# Changing a nanobody against a Halorubellus transcriptional regulator

The target is a transcriptional regulator from Halorubellus, or possibly one domain of it.

Target sequence: MSPDVSDLSLEKRVVLLGLASLEAEDGTPAHAPRVRRSCSERVAPHSEAVVGTLDEATVARALNELDASGHVDRVTPDTTSAVGKGRPEFALAAPTDAALSALGDDDALADAVDAVRDAT

Starting nanobody, numbered sequentially along the chain: QVQLQESGGGLVQAGGSLRLSCAASRSTDNIYYMNWYRQPPGMQRELVATIAKDDSTFYADSVKGRFTISRDRARNTVYLQMNSLKPEDTGVYYCNAFADDREVGGFVDYWGQGTQVTVSS

In silico complex, binder last:
């Protein structure tokens, strides 16, 4: 089952790949700062289309919107911590291999996807 | 800290409409997203609509064209207008604020306690 990533913006695809890189190493669920570091360390070096560094706010926005579109699951504690406050973490909604295959069809990210697969 | 209180849930026949409200206890200046989630019976909580700090909006495919999220900044209140309701829209609807918390130094969720929506056939 492969997710449909063709309508996602480049920023969302980069963030999704950064999350997929973490999941391939059993590093999810992950919070936004960790995803951001994955994007800057594992995705950006392998894609000339990615200019500059995504800041945490941009990554957090992308993760929220990817949750809404069904590409990412927000992992929320089932505690009431009653106050209702939690630090959100995120995981892929699809299996890692399916996400990598879908993202690899994008020329802009093909090298980054290869790098993620090689590191596993 | 942000406290969220949902209201406006109830029982409605299929095809009907409801408007949910979420009152925030403080200004939303540090709130990047106000979200509505729902939890259908026996299922996981799912995001249905989001409104960003700049009022741009995003919707789950299952509710596009039927639900509208909006905000009254003066009242610190977010609304979810739900039209053309279907039995599968039944569930507990939760308001969520996704915000930068200066004390934690990162992004946090704030959750309300939820309001029940039941759509009968």
């Amino acid at each position: 089952m492969s997710p449909d990533v063709s309508d996602l913006s480049l920023e969302k695809r980069v963030v999704l790949l950064g999350l997929a890189s973490l999941e391939a190493e059993d590093g999810t669920p992950a919070h936004a700062p960790r995803v951001r570091r994955s994007c800057s360390e594992r995705v950006a070096p392998h894609s000339e289309a990615v200019v500059g560094t995504l800041d945490e706010a941009t990554v957090a926005r992308a993760l929220n919107e990817l949750d809404a579109s069904g590409h990412v699951d927000r992992v929320t504690p089932d505690t009431t911590s009653a106050v209702g406050k939690g630090r959100p973490e995120f995981a892929l909604a699809a299996p890692t291999d399916a996400a990598l295959s879908a993202l690899g069809d994008d020329d802009a990210l093909a090298d980054a996807v290869d790098a993620v697969r090689d590191a596993t | 800290q942000v406290q969220l209180q949902e209201s406006g849930g109830g029982l409605v026949q299929a095809g009907g409409s409801l408007r949910l409200s979420c009152a925030a206890s403080r200004s939303t200046d540090n709130i990047y997203y106000m979200n509505w989630y729902r939890q259908p019976p026996g299922m996981q909580r799912e995001l249905v609509a989001t409104i960003a700090k700049d009022d741009s909006t995003f919707y789950a495919d299952s509710v596009k064209g039927r639900f509208t999220i909006s905000r009254d900044r003066a009242r610190n209140t977010v609304y979810l207008q739900m039209n053309s309701l279907k039995p599968e829209d039944t569930g507990v609807y939760y308001c969520n604020a996704f915000a930068d918390d200066r004390e934690v130094g990162g992004f946090v969720d704030y959750w309300g306690q939820g309001t029940q929506v039941t759509v009968s056939s």

All structures and binding outcomes described here are computed, and none has been measured.

## 1. Candidate V104D/V108Y

For V104D/V108Y, the model expects binding to rise. Both positions lie in CDR3, the binder's third complementarity-determining region. Val104 only grazes the target's Lys85, whereas Asp104 forms a salt bridge with it. The binder's Val108 rests against the same lysine, and the larger Tyr108 extends that contact along the target loop to Gly86 and Arg87. Elsewhere, the binder's Tyr32 loses its contact with the target's Ala57.

A complementary charge and broader coverage of the loop are both plausible benefits, but the changes arrive together, so neither can take the credit alone. Both are carried forward in the best design so far.

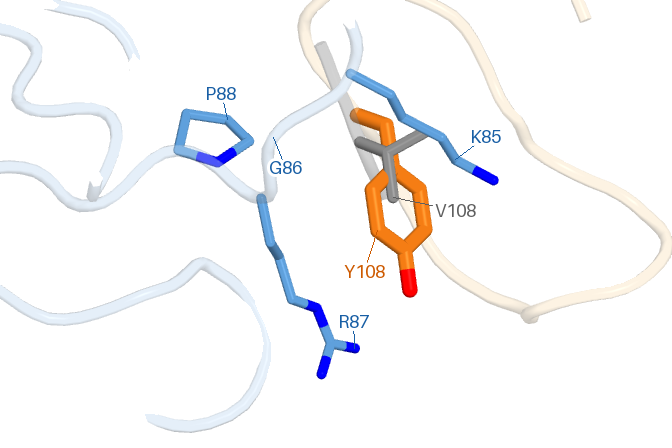
V108Y beside the target's Lys85, Gly86, Arg87 and Pro88, with the old side chain in gray, the new one in orange and target residues in blue. Here and below, any dashes link polar atoms that lie close in one sampled model; a bond that most other predictions lack is treated as absent in the text.

## 2. Candidate F98D

Per the model, binding after F98D moves sharply downward relative to the best design so far. Phe98, in the binder's CDR3, lies against Ala60 and Asn64 on a target helix and Pro88 on the target loop, spanning the two. With aspartate here, the model finds no reliable arrangement of the complex. A short, charged side chain probably leaves the ring's space unfilled and is costly to remove from water. Phe98 stays.

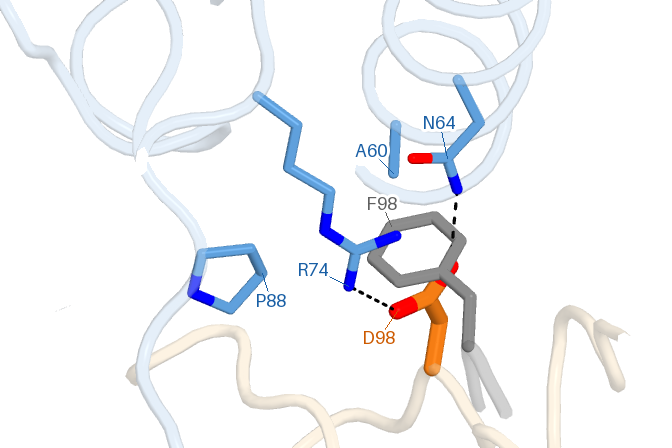
F98D with the target's Ala60, Asn64, Arg74 and Pro88.

## 3. Candidate D109S

The predicted outcome of D109S for engagement of the target is a large loss. Asp109, in the binder's CDR3, forms a salt bridge with the target's Arg74, lies against that arginine and Pro88, and makes a backbone-to-backbone hydrogen bond with the target's Gly86. The serine variant cannot be placed with confidence. Serine could in principle keep the backbone bond, so the missing negative charge opposite Arg74 is the likelier cause. The change is dropped.

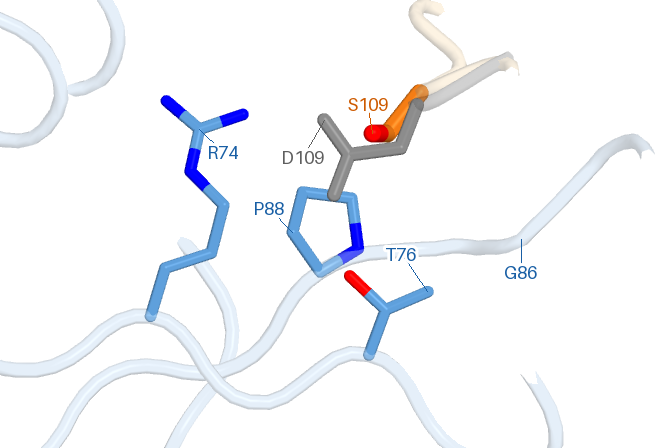
D109S laid onto the earlier design's pose, near the target's Arg74, Thr76, Gly86 and Pro88.

## 4. Candidate F98K/Y108R

After F98K/Y108R, modelled binding of the target deteriorates severely. The binder gives up two CDR3 rings: Phe98, against the target's Ala60, Asn64 and Pro88, and Tyr108, along the target's Lys85 to Arg87. No dependable structure emerges to show the new contacts. Besides removing packing surface, the changes bring positive charge toward the target's Arg74, Lys85 and Arg87, which may repel it. Their separate effects are unknown, and neither is kept.

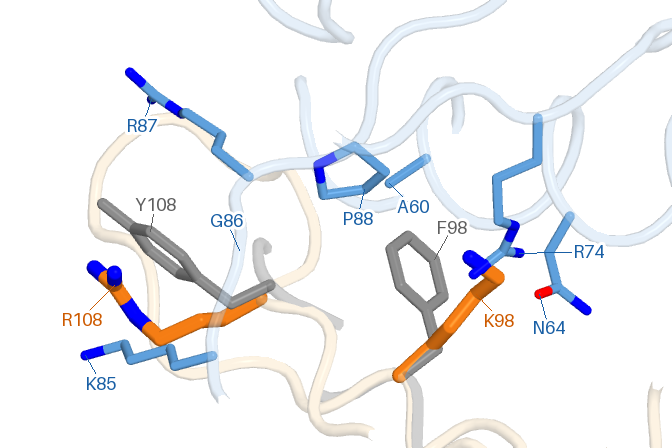
F98K/Y108R superimposed on the earlier design's pose, with the target's Ala60, Asn64, Arg74 and Lys85 to Pro88.

## 5. Candidate Y110R

For this binder, Y110R is predicted to hinder binding greatly. Tyr110, in the binder's CDR3, lies against the target's Lys85, while the placement of the arginine variant is uncertain. An aromatic ring offers a flat surface for the hydrocarbon stem of a lysine. A flexible, positively charged side chain probably supports it less well and may also repel its tip. The design retains Tyr110.

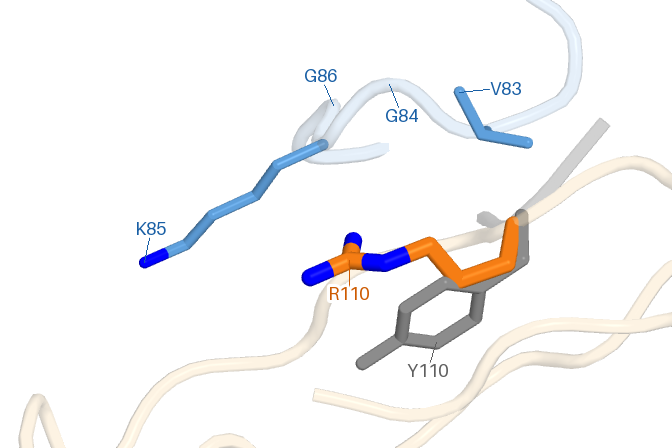
Y110R next to the target's Val83, Gly84, Lys85 and Gly86.

## 6. Candidate Y108E

Following Y108E, the binder is expected to hold the target far less tightly. Its Tyr108 covers the target's Lys85, Gly86 and Arg87, and with glutamate the model no longer settles on a binding mode. An acid might seem a natural partner for this basic loop, but the result suggests that charge cannot replace the ring's packing at this position. Tyr108 remains.

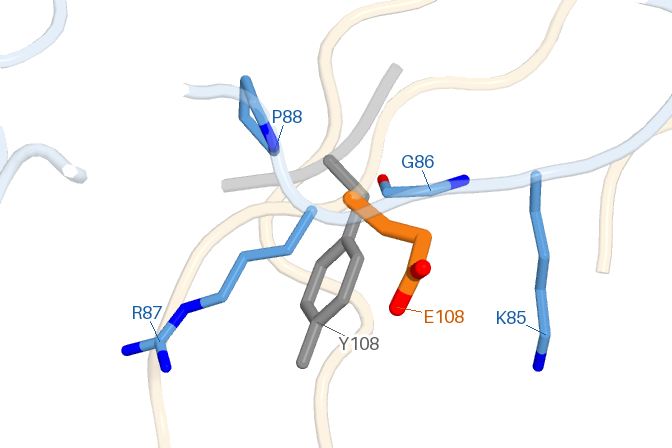
Y108E alongside the target loop from Lys85 to Pro88.

## 7. Candidate F107T/Y108I

For F107T/Y108I, the model expects binding to fall steeply. In the binder's CDR3, Phe107 meets the target helix around Ala57 and Ala60, while neighbouring Tyr108 follows the target loop. The variant's contacts cannot be assigned reliably. Threonine and isoleucine are smaller and branch close to the backbone, so they may fail to reach these surfaces or may alter the shape of CDR3. Either change could be responsible, and both are discarded.

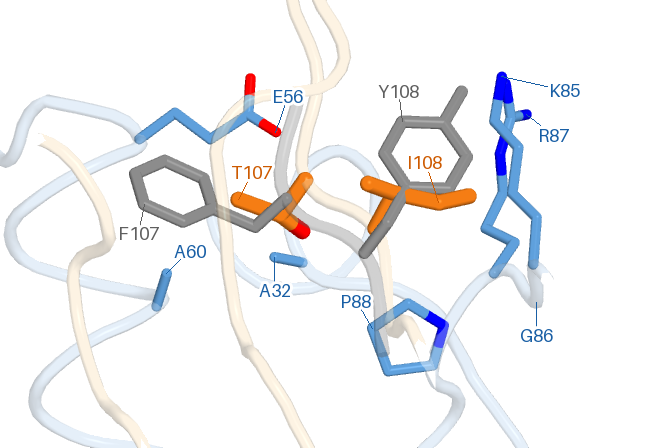
F107T/Y108I with the target's Ala32, Glu56, Ala60 and Lys85 to Pro88.

## 8. Candidate Y33F

Per the model, Y33F moves binding downward from the best design so far. Tyr33, in the binder's CDR1, contacts the target's Arg61, Asn64 and Glu65 and hydrogen-bonds to Glu65. Phe33 lacks the hydroxyl for that bond and touches the target's Ala60 and Arg61 instead. The binder's Tyr32 regains contact with the target's Ala57, while the binder's Asp109 loses its packing against the target's Arg74.

The hydroxyl therefore appears both to supply a polar interaction and to position the ring on the helix. Tyr33 is kept.

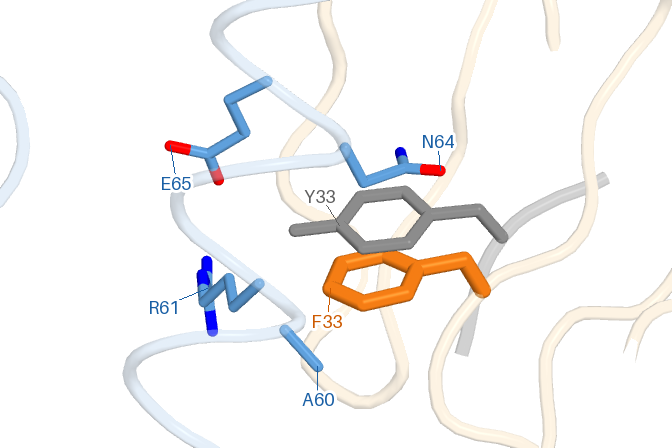
Y33F beside the target's Ala60, Arg61, Asn64 and Glu65.

## 9. Candidate F98L

The computed outcome of F98L is a loss of binding. The binder's Phe98 spans the target's Ala60, Asn64 and Pro88, and the leucine complex is too uncertain to show which of these contacts survive. The setback is smaller than with aspartate, which suggests that hydrophobic bulk recovers part of what the flat ring provides. The change is not adopted.

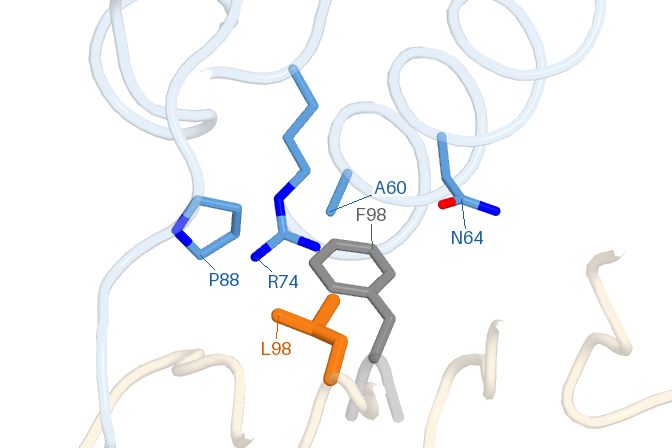
F98L among the target's Ala60, Asn64, Arg74 and Pro88.

## 10. Candidate F98M/F107Y

Predicted binding deteriorates greatly after F98M/F107Y. Both of these binder phenylalanines touch the target's Ala60, with Phe98 also reaching the target's Pro88, and the variant yields no trustworthy complex. Methionine replaces a rigid ring with a flexible chain, and tyrosine adds a hydroxyl that may lack a partner near the target's alanines. Although each change looks conservative, this candidate cannot show whether either is tolerated alone. Both phenylalanines stay.

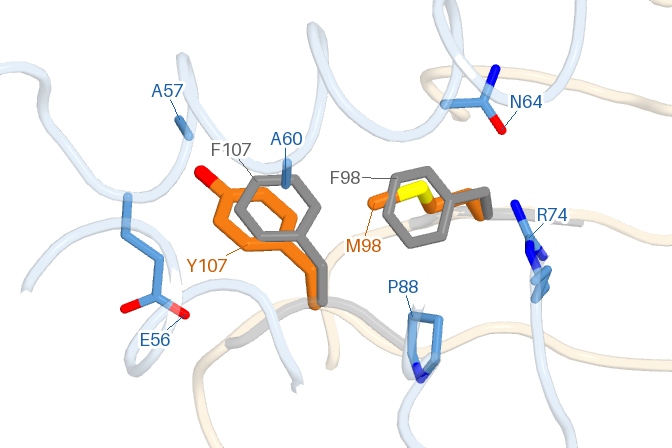
F98M/F107Y with the target's Glu56, Ala57, Ala60, Asn64, Arg74 and Pro88.

## 11. Candidate D109G

In the model, D109G strongly hinders binding. Glycine removes the binder side chain that pairs with the target's Arg74 and touches Pro88, and the resulting complex is poorly defined. As with serine, the lost salt bridge is a likely cause. Added flexibility may also disturb the backbone hydrogen bond to the target's Gly86. Asp109 is retained.

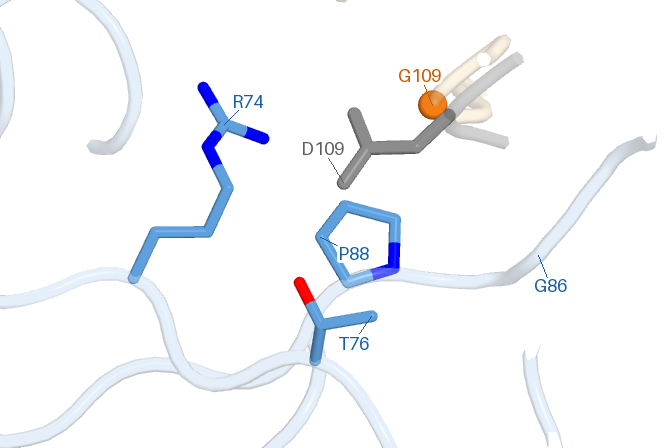
D109G near the target's Arg74, Thr76, Gly86 and Pro88.

## 12. Candidate F58I

Following F58I, the binder is predicted to bind the target much more tightly. In the best design so far, Phe58 of CDR2 touches only the target's Ala68. Ile58 contacts both Ala68 and Glu65 on that helix, and the binder's Thr50 also comes to rest against Ala68.

The more compact side chain may let this face of the nanobody sit closer to the helix, although these modest contact differences do not fully explain so large a gain. F58I is carried forward with V104D/V108Y.

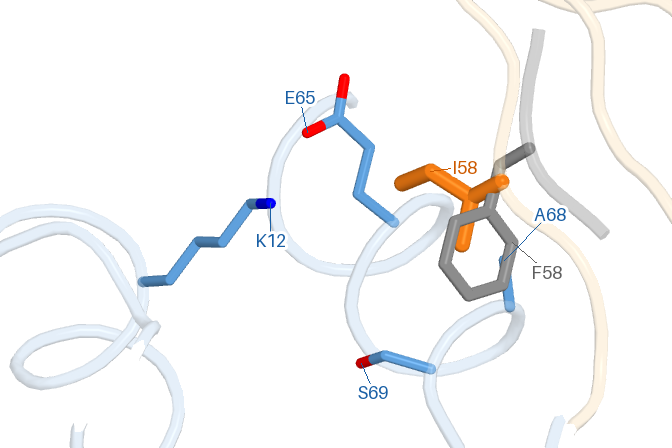
F58I with the target's Lys12, Glu65, Ala68 and Ser69.

## 13. Candidate D109Y

For D109Y, the model expects binding to fall far below that of the best design so far, which now contains Ile58. The binder's Asp109 still engages the target's Arg74, Gly86 and Pro88, but the tyrosine variant has no convincing placement. A ring can stack against arginine, yet it cannot form a salt bridge and may crowd this site. Serine, glycine and tyrosine differ widely in size, so their shared lack of charge is the simplest explanation. Asp109 stays.

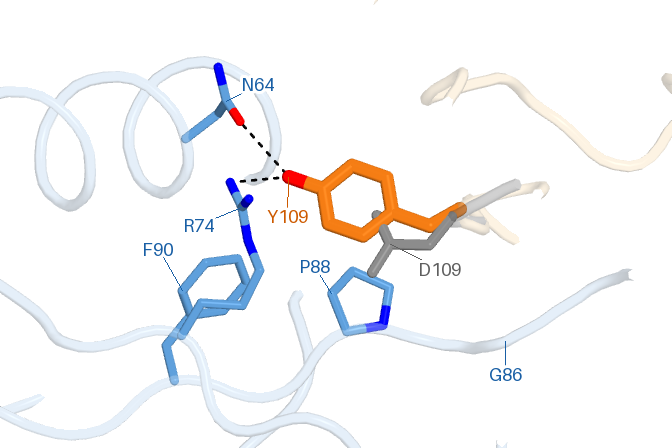
D109Y amid the target's Asn64, Arg74, Gly86, Pro88 and Phe90.

## 14. Candidate Y110E

Computed binding moves steeply downward after Y110E. The binder loses the ring that lies against the target's Lys85. Glutamate could in principle pair with that lysine, but the model offers no reliable structure to support this. Since arginine also fares badly here, the tyrosine's packing probably matters more than the sign of the charge that replaces it. The change is set aside.

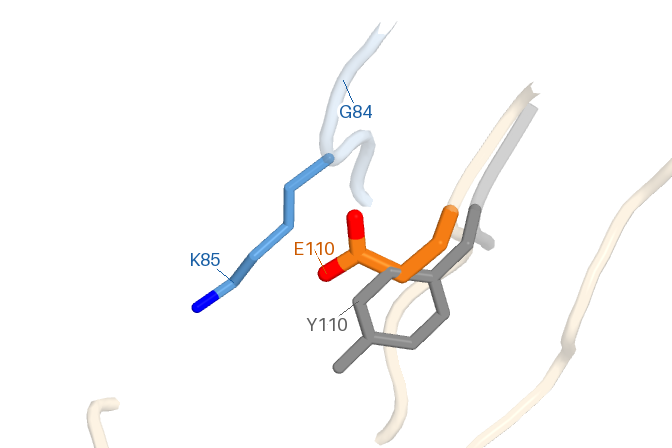
Y110E beside the target's Gly84 and Lys85.

## 15. Candidate F98T

The expected outcome of F98T for engagement of the target is a heavy loss. In the best design so far, Phe98 touches the target's Arg74 as well as Ala60, Asn64 and Pro88. Where the threonine variant sits is unresolved, but its small, partly polar side chain is unlikely to span these residues. This agrees with the aspartate and leucine results, and Phe98 is kept.

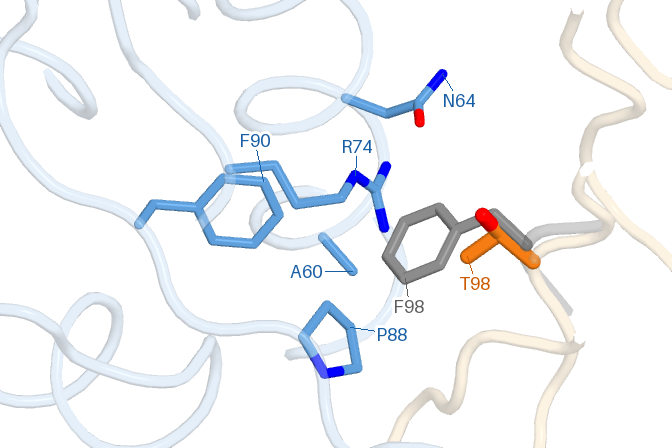
F98T with the target's Ala60, Asn64, Arg74, Pro88 and Phe90.

## 16. Candidate Y32D

Modelled binding of the target improves after Y32D. In the best design so far, Tyr32 of CDR1 lies against the target's Arg61, whereas Asp32 makes only glancing contact with it. The binder's Trp111 also loses its contact with the target's Thr76.

These contacts do not explain the gain. Longer-range attraction between the aspartate and Arg61 is possible, but no salt bridge appears. The change is carried forward.

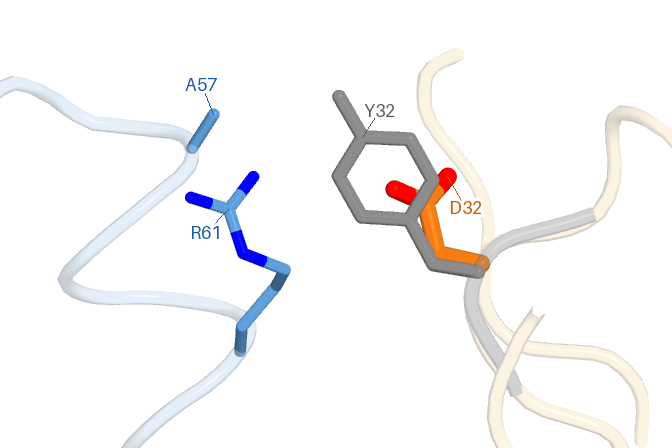
Y32D near the target's Ala57 and Arg61.

## The final design

The best design overall carries Y32D/F58I/V104D/V108Y. Its interface is modelled with confidence, and it is predicted to bind far better than the starting nanobody.

Final sequence: QVQLQESGGGLVQAGGSLRLSCAASRSTDNIDYMNWYRQPPGMQRELVATIAKDDSTIYADSVKGRFTISRDRARNTVYLQMNSLKPEDTGVYYCNAFADDREDGGFYDYWGQGTQVTVSS

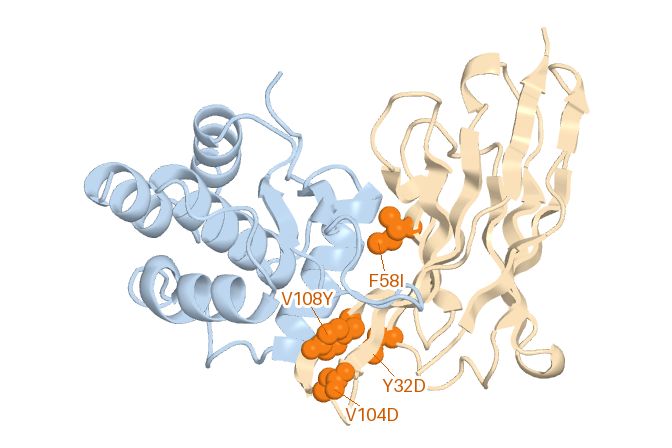
The whole final complex, with the target in pale blue, the binder in pale orange and the Y32D/F58I/V104D/V108Y side chains as orange spheres.

## What this target wants from a binder

Around the target's basic loop, the predictions favor both aromatic and acidic side chains, each in particular places. The binder's Tyr108 and Tyr110 supply packing, while its Asp101 and Asp104 pair with the target's Lys85. The binder's Asp109 pairs with the target's Arg74, and the backbones of Asp109 and Trp111 bond to the target's Gly86 and Gly84, respectively. Between loop and helix, phenylalanine at binder position 98 is preferred to every replacement tried.

Along the target helix, the predictions favor tyrosine at binder position 33, bonded to the target's Glu65, with isoleucine at binder position 58 and aspartate at 32 in place of the original rings. The binder's Phe107 covers the target's Ala57 and Ala60, though it is never changed alone. Its Asn35, Tyr37, Leu47 and Thr50 add hydrogen bonds and packing whose importance is untested.

The predictions argue against removing the charge at binder position 109, the hydroxyl at 33 or the ring at 98. They also disfavor trading the tyrosines at 108 and 110 for charged residues, even when the new charge complements the target's.